The surface this binder covers is mostly helical: two helices of the target and nearby loops, with aromatic and aliphatic side chains lying among polar ones. The target is a DUF1476 domain-containing protein from Epibacterium ulvae, and the binder is a 67-residue minibinder with two helices. Every structure and binding outcome here is a computer prediction, not a measurement.

Target sequence: MTTFDERETAFENKFAHQQTLLFFALARSNKLLGLWAASILGKPKDAADAYAASLVHEELRTATPGRVLERVAEDLHNSRSMEAVAKKHSQLLADVIEDLYHNPNQRIPNPTALP

Starting binder: SSEEKERREKEIATAFYNWKILSDLLQKIKKSDALSPEKKKILEKIVNKELEIPRKILEKYQDELLQ

Predicted starting complex, target first:
């Protein structure tokens, strides 16, 4: 009885942790992609931060997976192709995931605290 | 606390899972060749209503991360 409940709880906690990490990794990689695109567009710091935040919020609001890539590609169409944007995003996502795996306890974002 | 972190992570994970499923369904409805425009409008309204709770939860936690 106790052993079965302990395994079920551990599985649920591990699944919840992994999904939470994925959610934050996707959000952070989208923010970084927005900052990268804003730099190409020549935006100063405040405008770049606002641009990146708006992209991250838009995907959740519209419930359209991949909306961030589409909007960035539209904004950069004379400077970068859709394929180049997607490759950059994949690189950023991989970098974020690698960072989270190498520092799981001290570098994992806390929703209520900033590093 | 450890219990508070686990509770938040379960909330985020549940909302994110539901958001992904509902978002995929919404896109399938929008792209369907088999549904009339009138049926698409009705189904999209239903799915968007179901999206309200998970979206609000995720937006809250995403905003905290981005600050």
């Amino acid at each position: 009885m106790t052993t079965f409940d302990e395994r079920e709880t551990a599985f649920e906690n591990k699944f919840a942790h992994q999904q939470t990490l994925l959610f934050f990794a996707l959000a952070r990689s989208n923010k970084l992609l927005g900052l990268w695109a804003a730099s190409i567009l020549g935006k100063p710091k405040d405008a770049a931060d606002a641009y990146a935040a708006s992209l991250v919020h838009e995907e959740l609001r519209t419930a359209t997976p991949g909306r961030v890539l589409e909007r960035v590609a539209e904004d950069l169409h004379n400077s970068r192709s859709m394929e180049a944007v997607a490759k950059k995003h994949s690189q950023l996502l991989a970098d974020v995931i690698e960072d989270l795996y190498h520092n799981p306890n001290q570098r994992i974002p806390n929703p209520t605290a900033l590093p | 606390s450890s219990e508070e972190k686990e509770r938040r992570e379960k909330e985020i994970a549940t909302a994110f899972y539901n958001w992904k499923i509902l978002s995929d369904l919404l896109q399938k409805i929008k792209k369907s060749d088999a549904l009339s425009p009138e049926k698409k409008k009705i189904l999209e309204k239903i799915v968007n209503k179901e999206l309200e709770i998970p979206r609000k939860i995720l937006e809250k936690y995403q905003d905290e991360l981005l600050q």

Each trial makes replacements in the binder and is compared with the parent, the best design up to that point.

Would the Glu9Asp and Leu26Arg variant be predicted to bind less well than the parent? Glu9 hydrogen-bonds to target His17, while Leu26 only grazes target Thr62 and Ala63. No, about as well, so the parent stays. The shorter Asp9 loses His17, but Arg26 forms hydrogen bonds along the target from Thr62 to Thr64. Gains and losses may cancel.

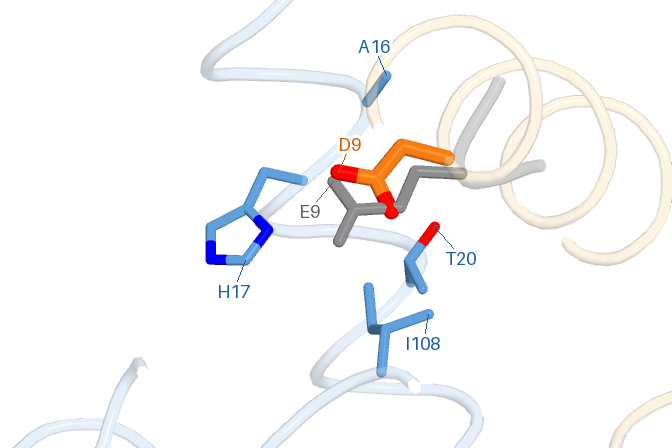
Glu9Asp near target Ala16, His17 and Thr20, with the old side chain gray, the new one orange and target residues blue. These views use one predicted model apiece and draw its polar contacts as dashes; the discussion ignores those that don't recur across predictions.

Do Ile12Phe and Gln27Asn help or hurt predicted binding? Ile12 nestles against target Thr20, Phe23 and Phe24, and Gln27 hydrogen-bonds to the backbone of target Ala63. They hurt badly. No reliable bound arrangement emerges, so there are no new contacts to read. A ring may crowd position 12, or asparagine may fall short.

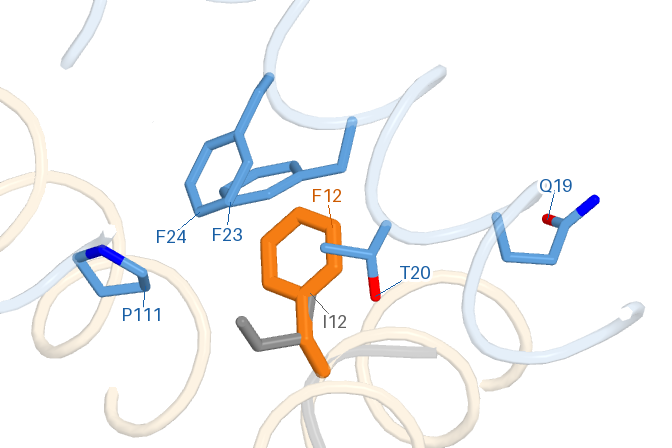
Ile12Phe, laid onto the parent's pose, near target Thr20, Phe23 and Phe24.

Is the Gln62Leu and Leu65Tyr variant a worse binder in the model? Gln62 lies against target Phe23, Ala27, Val56 and Leu60, and Leu65 against target Phe24 and Pro109. No, it is better, and becomes the parent. Leu62 meets target Val56 and His57, while Tyr65 keeps Phe24 and hydrogen-bonds to target Arg28. Leucine plausibly suits the oily surroundings, and tyrosine offers both a ring and a polar tip.

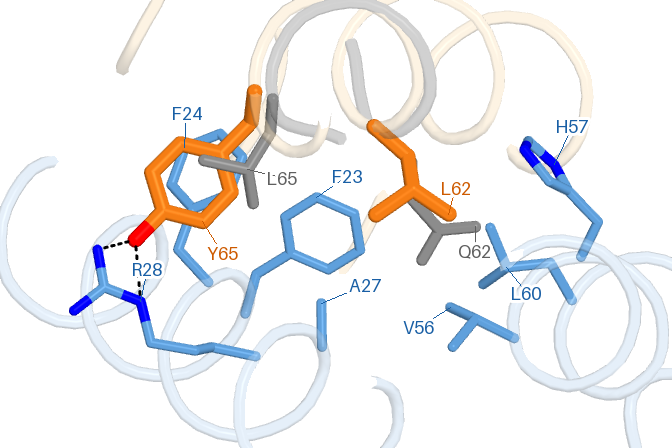
Leu65Tyr and Gln62Leu among target Phe24, Arg28, Val56 and His57.

Do Lys5Arg and Ala13Gly leave predicted binding unchanged? Lys5 has no lasting contact, and Ala13 touches target Ala16 and Gln19. No, it goes up, and both replacements are kept. Arg5 still has no steady partner, but the Gly13 backbone hydrogen-bonds to target Thr20, and binder Tyr17 now reaches target Phe15 and Gln19. Glycine usually destabilizes a helix, yet here losing a methyl group may let the helices sit closer.

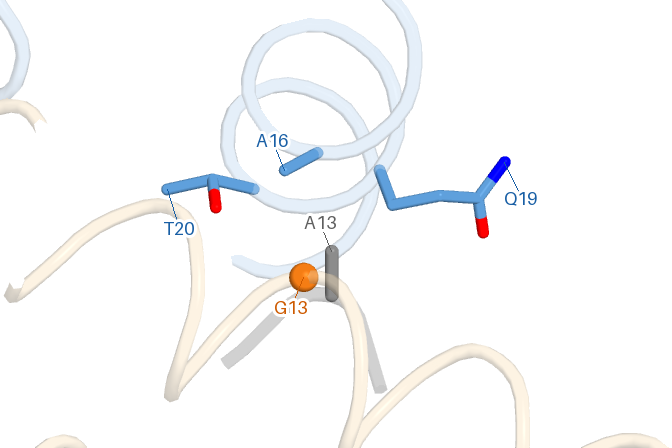
Ala13Gly beside target Ala16, Gln19 and Thr20.

Is it true that Phe16Ile and Glu59Asp would impair modelled recognition? Phe16 rests on target Leu22, Phe23 and Leu26, and binder Glu59 on target Leu60. True, and severely. Ile16 touches target Gln19 and Phe23 but misses both leucines. Asp59 gains a hydrogen bond to target His57 and a salt bridge to target Arg61, apparently too little to offset the lost ring.

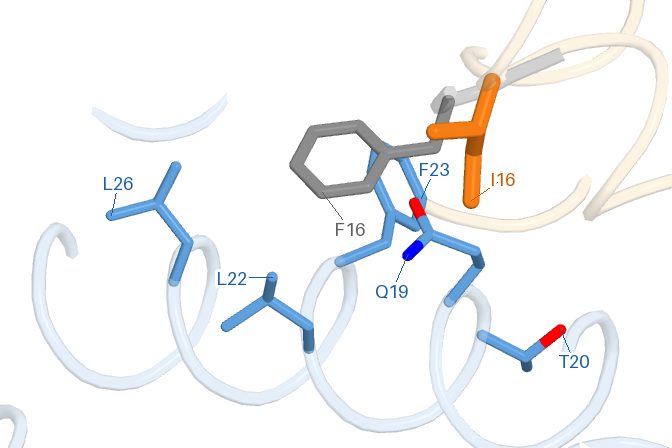
Phe16Ile near target Gln19, Leu22, Phe23 and Leu26.

How does predicted affinity change with Phe16Trp and Leu62Ile? Phe16 spans target Leu22, Phe23 and Leu26, while Leu62 now contacts target Phe23, Val56 and His57. It falls. Trp16 trades Leu22 for target Gln19, and Ile62 trades His57 for target Ala27 and Leu60. Both remain hydrophobic, so shape is the likelier problem, at either site.

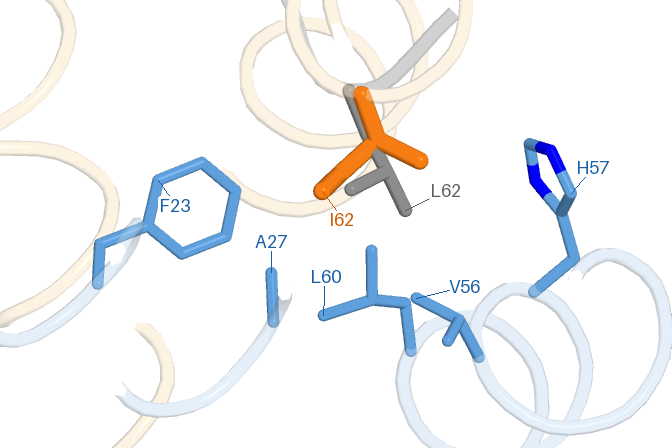
Leu62Ile among target Phe23, Ala27, Val56, His57 and Leu60.

Would Trp19Phe with Leu51Glu be expected to bind less well than the parent? Trp19 covers target Glu59, Leu60 and Ala63 and hydrogen-bonds to the Leu60 backbone, while Leu51 touches the same alanine. Yes, less well. Phe19 keeps Leu60 and Ala63 but has no ring NH to donate, and Glu51 puts a charge beside Ala63. Either could be costly.

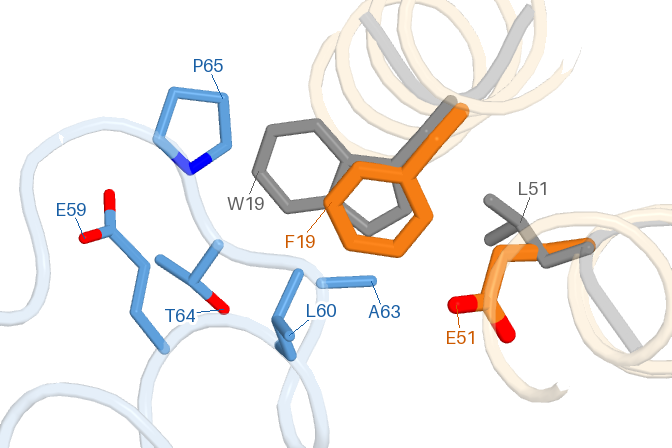
Trp19Phe and Leu51Glu near target Glu59, Leu60 and Ala63.

In the model, do Lys10Gln and Leu51Met hurt or help binding? Lys10 forms a salt bridge with target Glu12, and Leu51 leans on target Ala63. Neither, so the parent stands. Gln10 hydrogen-bonds to target Asn13 and the Glu12 backbone, and Met51 keeps Ala63. The salt bridge seems dispensable, and methionine seems an adequate substitute for this leucine.

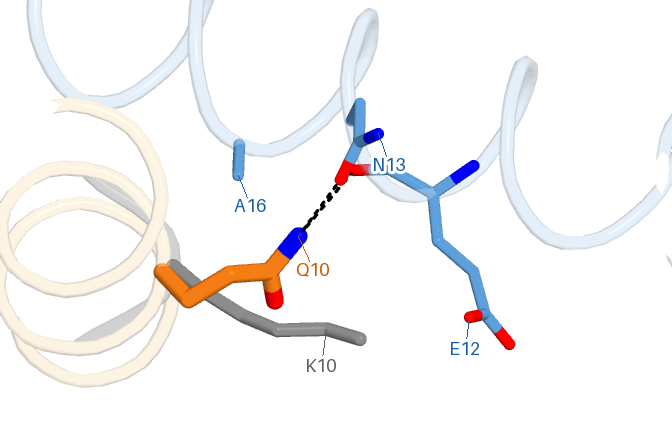
Lys10Gln beside target Glu12, Asn13 and Ala16.

Is the variant with Leu58Met and Glu59Ala predicted to be worse at binding? Leu58 sits against target Phe23 and Leu60, and binder Glu59 also touches Leu60. Yes, it is worse. Met58 keeps the same partners, but Ala59 hardly reaches Leu60. Thinner cover over that leucine, or the greater flexibility of methionine, may be responsible.

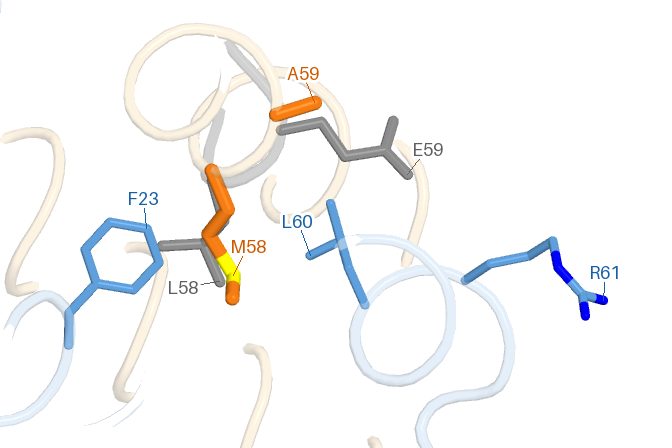
Leu58Met and Glu59Ala near target Phe23, Leu60 and Arg61.

Is computed binding unchanged by Phe16Gln and Tyr17His? Phe16 contacts target Leu22, Phe23 and Leu26, and Tyr17 contacts target Phe15 and Gln19. No, it drops sharply. His17 of the binder keeps tyrosine's partners, whereas Gln16 loses both leucines, and binder Lys20 loses its hydrogen bond to Gln19. A polar amide is probably a poor match for this hydrophobic patch.

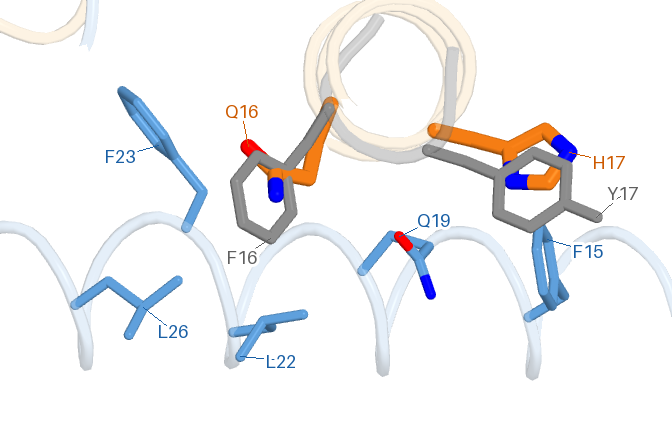
Phe16Gln and Tyr17His near target Phe15, Gln19, Leu22, Phe23 and Leu26.

True or false: Lys10Glu and Phe16Met would impair predicted recognition? Lys10 pairs with target Glu12, and Phe16 occupies the patch around target Phe23. True. Glu10 makes only glancing contact with the like-charged Glu12, and Met16 reaches target Gln19, Leu22 and Phe23 but not Leu26. Charge repulsion and incomplete filling of the patch are both plausible causes.

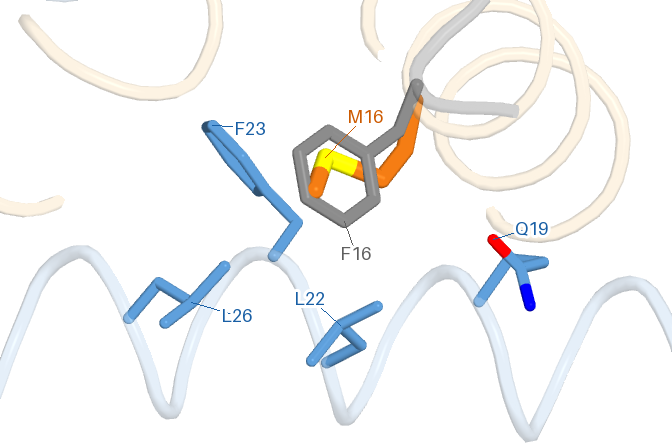
Phe16Met near target Gln19, Leu22, Phe23 and Leu26.

What happens to predicted affinity with Leu51Val and Leu58Val? Leu51 touches target Ala63, and Leu58 touches target Phe23 and Leu60. It falls steeply. The valines keep the same partners, so their contacts do not explain the size of the loss. Valine is shorter and less comfortable in a helix, which may loosen the fit.

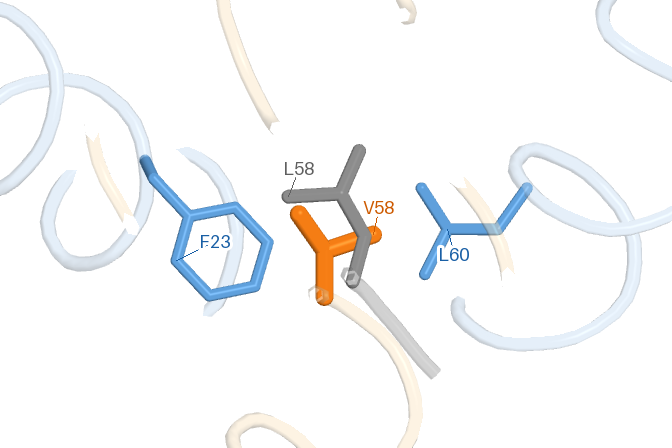
Leu58Val beside target Phe23 and Leu60.

Would the Lys20Gln and Leu26Phe variant bind less well, by prediction? Lys20 hydrogen-bonds to target Gln19, and Leu26 skims target Thr62 and Ala63. No, about as well, and the parent is retained. Gln20 preserves the hydrogen bond, suggesting that the charge is unnecessary, while Phe26 stays on the fringe.

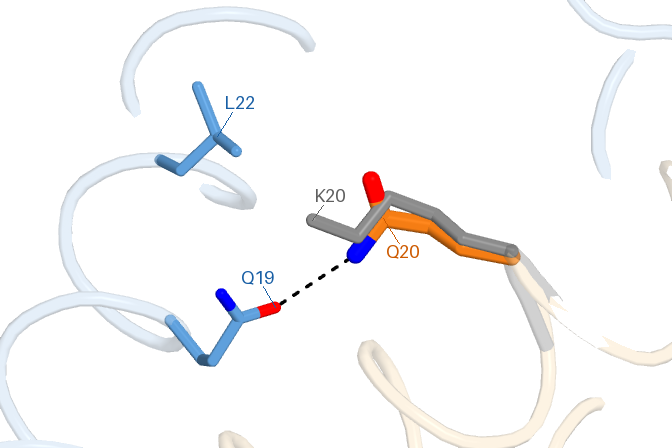
Lys20Gln near target Gln19 and Leu22.

Do Glu9Tyr and Leu62Phe hurt or help modelled binding? Glu9 lies along target His17 and Thr20, hydrogen-bonding to each, and Leu62 meets target Phe23, Val56 and His57. Neither, and they are not kept. Tyr9 stays against both partners but loses the hydrogen bond to His17, while Phe62 leaves Phe23 for target Lys31 and Ala53. Both sites appear to have room for a ring.

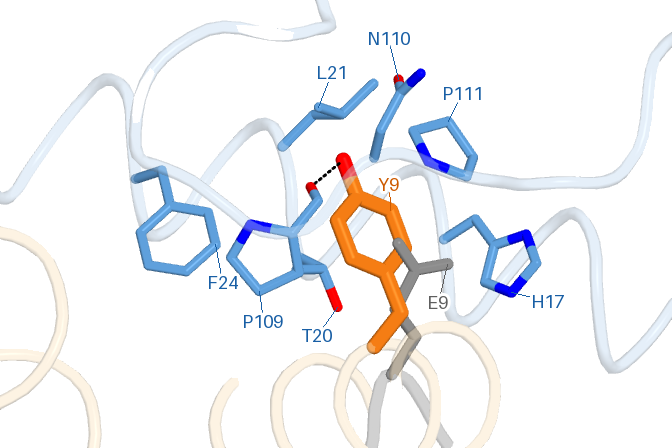
Glu9Tyr near target His17, Thr20 and Phe24.

Is Ile12Val with Phe16Trp worse at binding in the prediction? Ile12 contacts target Thr20, Phe23 and Phe24, and Phe16 contacts target Leu22, Phe23 and Leu26. Yes, it is worse. The smaller Val12 loses Phe24, and Trp16 again misses Leu22. Tryptophan has now lost ground with different companions, which suggests that a bigger ring fits less well here.

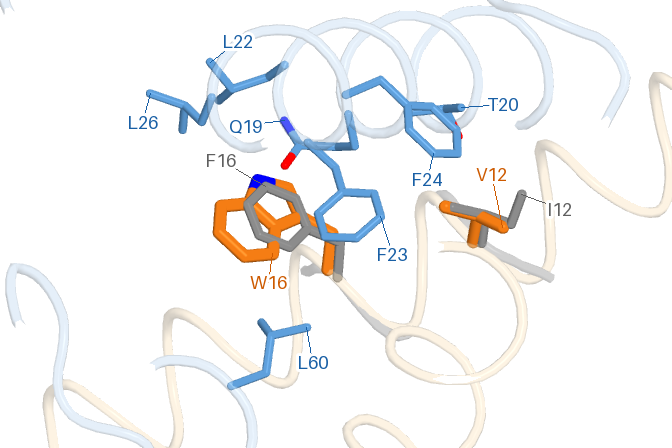
Phe16Trp and Ile12Val near target Thr20, Leu22, Phe23, Phe24 and Leu26.

Do Arg55Ile and Asp63Val leave expected binding as it is? Arg55 lies against target Arg61 and hydrogen-bonds to its backbone, while Asp63 hydrogen-bonds to target His57. No, binding goes up, and this variant becomes the parent. Ile55 still touches Arg61, Val63 only brushes His57, and binder Glu59 gains a salt bridge with Arg61. Removing a positive charge beside that arginine may encourage the pairing, though neither replacement is tested alone.

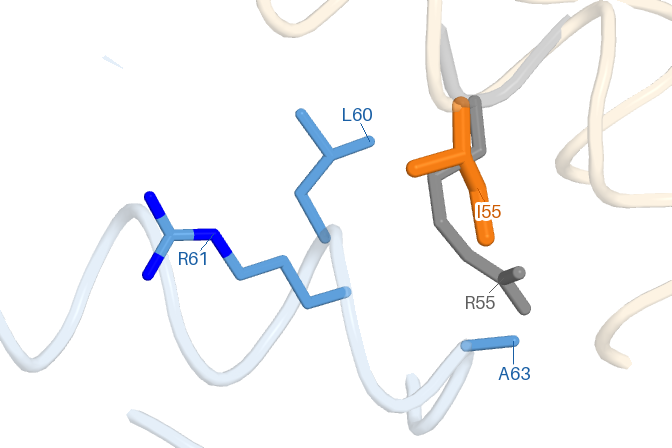
Arg55Ile near target Leu60, Arg61 and Ala63.

Is it true that Lys10Arg and Gln67Pro would impair computed recognition? In this parent Lys10 scarcely reaches target Ala16, and the terminal Gln67 has no stable contact. Not true: recognition holds steady, and the parent remains. Arg10 touches Ala16 and hydrogen-bonds to target Asn13, while Pro67 finds no partner. A hydrogen bond at the edge, competing with water, may be worth little.

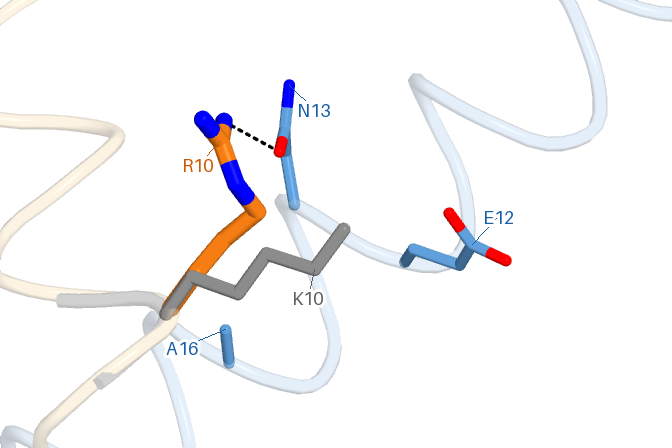
Lys10Arg near target Glu12, Asn13 and Ala16.

How does predicted affinity respond to Ser2Leu and Lys10Arg? Ser2 makes no lasting contact, and Lys10 just grazes target Ala16. It holds steady, so neither is kept. Leu2 has no regular partner either, and Arg10 repeats its contacts with target Asn13 and Ala16. Both positions seem peripheral.

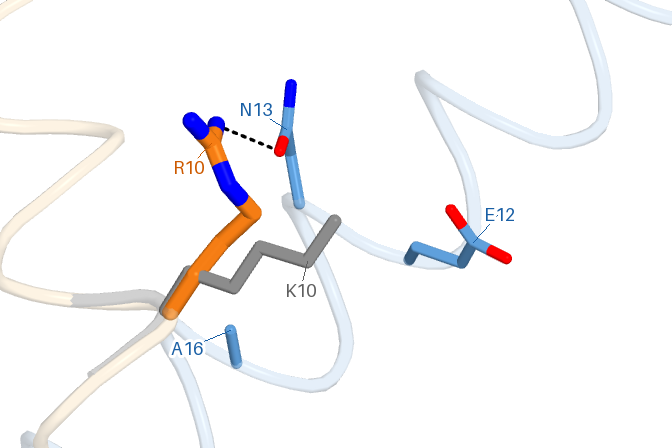
Lys10Arg beside target Glu12, Asn13 and Ala16.

The best design overall carries Lys5Arg, Ala13Gly, Arg55Ile, Gln62Leu, Asp63Val and Leu65Tyr. It is predicted to bind far better than the start, with a confidently modelled interface.

Final binder: SSEERERREKEIGTAFYNWKILSDLLQKIKKSDALSPEKKKILEKIVNKELEIPIKILEKYLVEYLQ

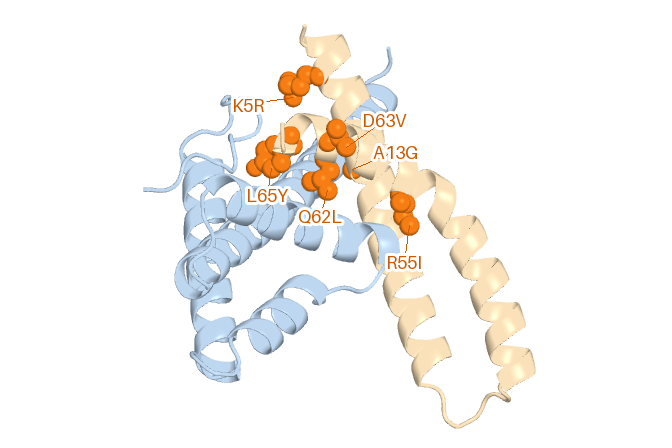
The final complex, with the target pale blue, the binder pale orange and side chains that differ from the start as orange spheres.

The predictions favor a closely fitted hydrophobic core around target Phe23 and Leu60, carried by binder Ile12, Phe16, Trp19, Leu58 and Leu62. Phe16 has the strongest support: every variant replacing it fares worse, and no substitute reaches both target Leu22 and Leu26. Trp19 adds a backbone hydrogen bond, and binder position 51 takes leucine or methionine against target Ala63.

Around that core, the predictions favor glycine at binder position 13 near target Thr20, tyrosine at 65 over target Phe24 and Arg28, and an uncharged isoleucine at 55, with binder Glu59 pairing with target Arg61. Binder position 20 can use lysine or glutamine to hydrogen-bond to target Gln19, and positions 2, 9, 26 and 67 look tolerant.

The changes to avoid in the binder are resizing Ile12, replacing Phe16, Trp19 or Leu58, shortening Leu51 or Glu59, and placing an acid at 10 or 51. Because replacements come in pairs, each of these preferences is an inference.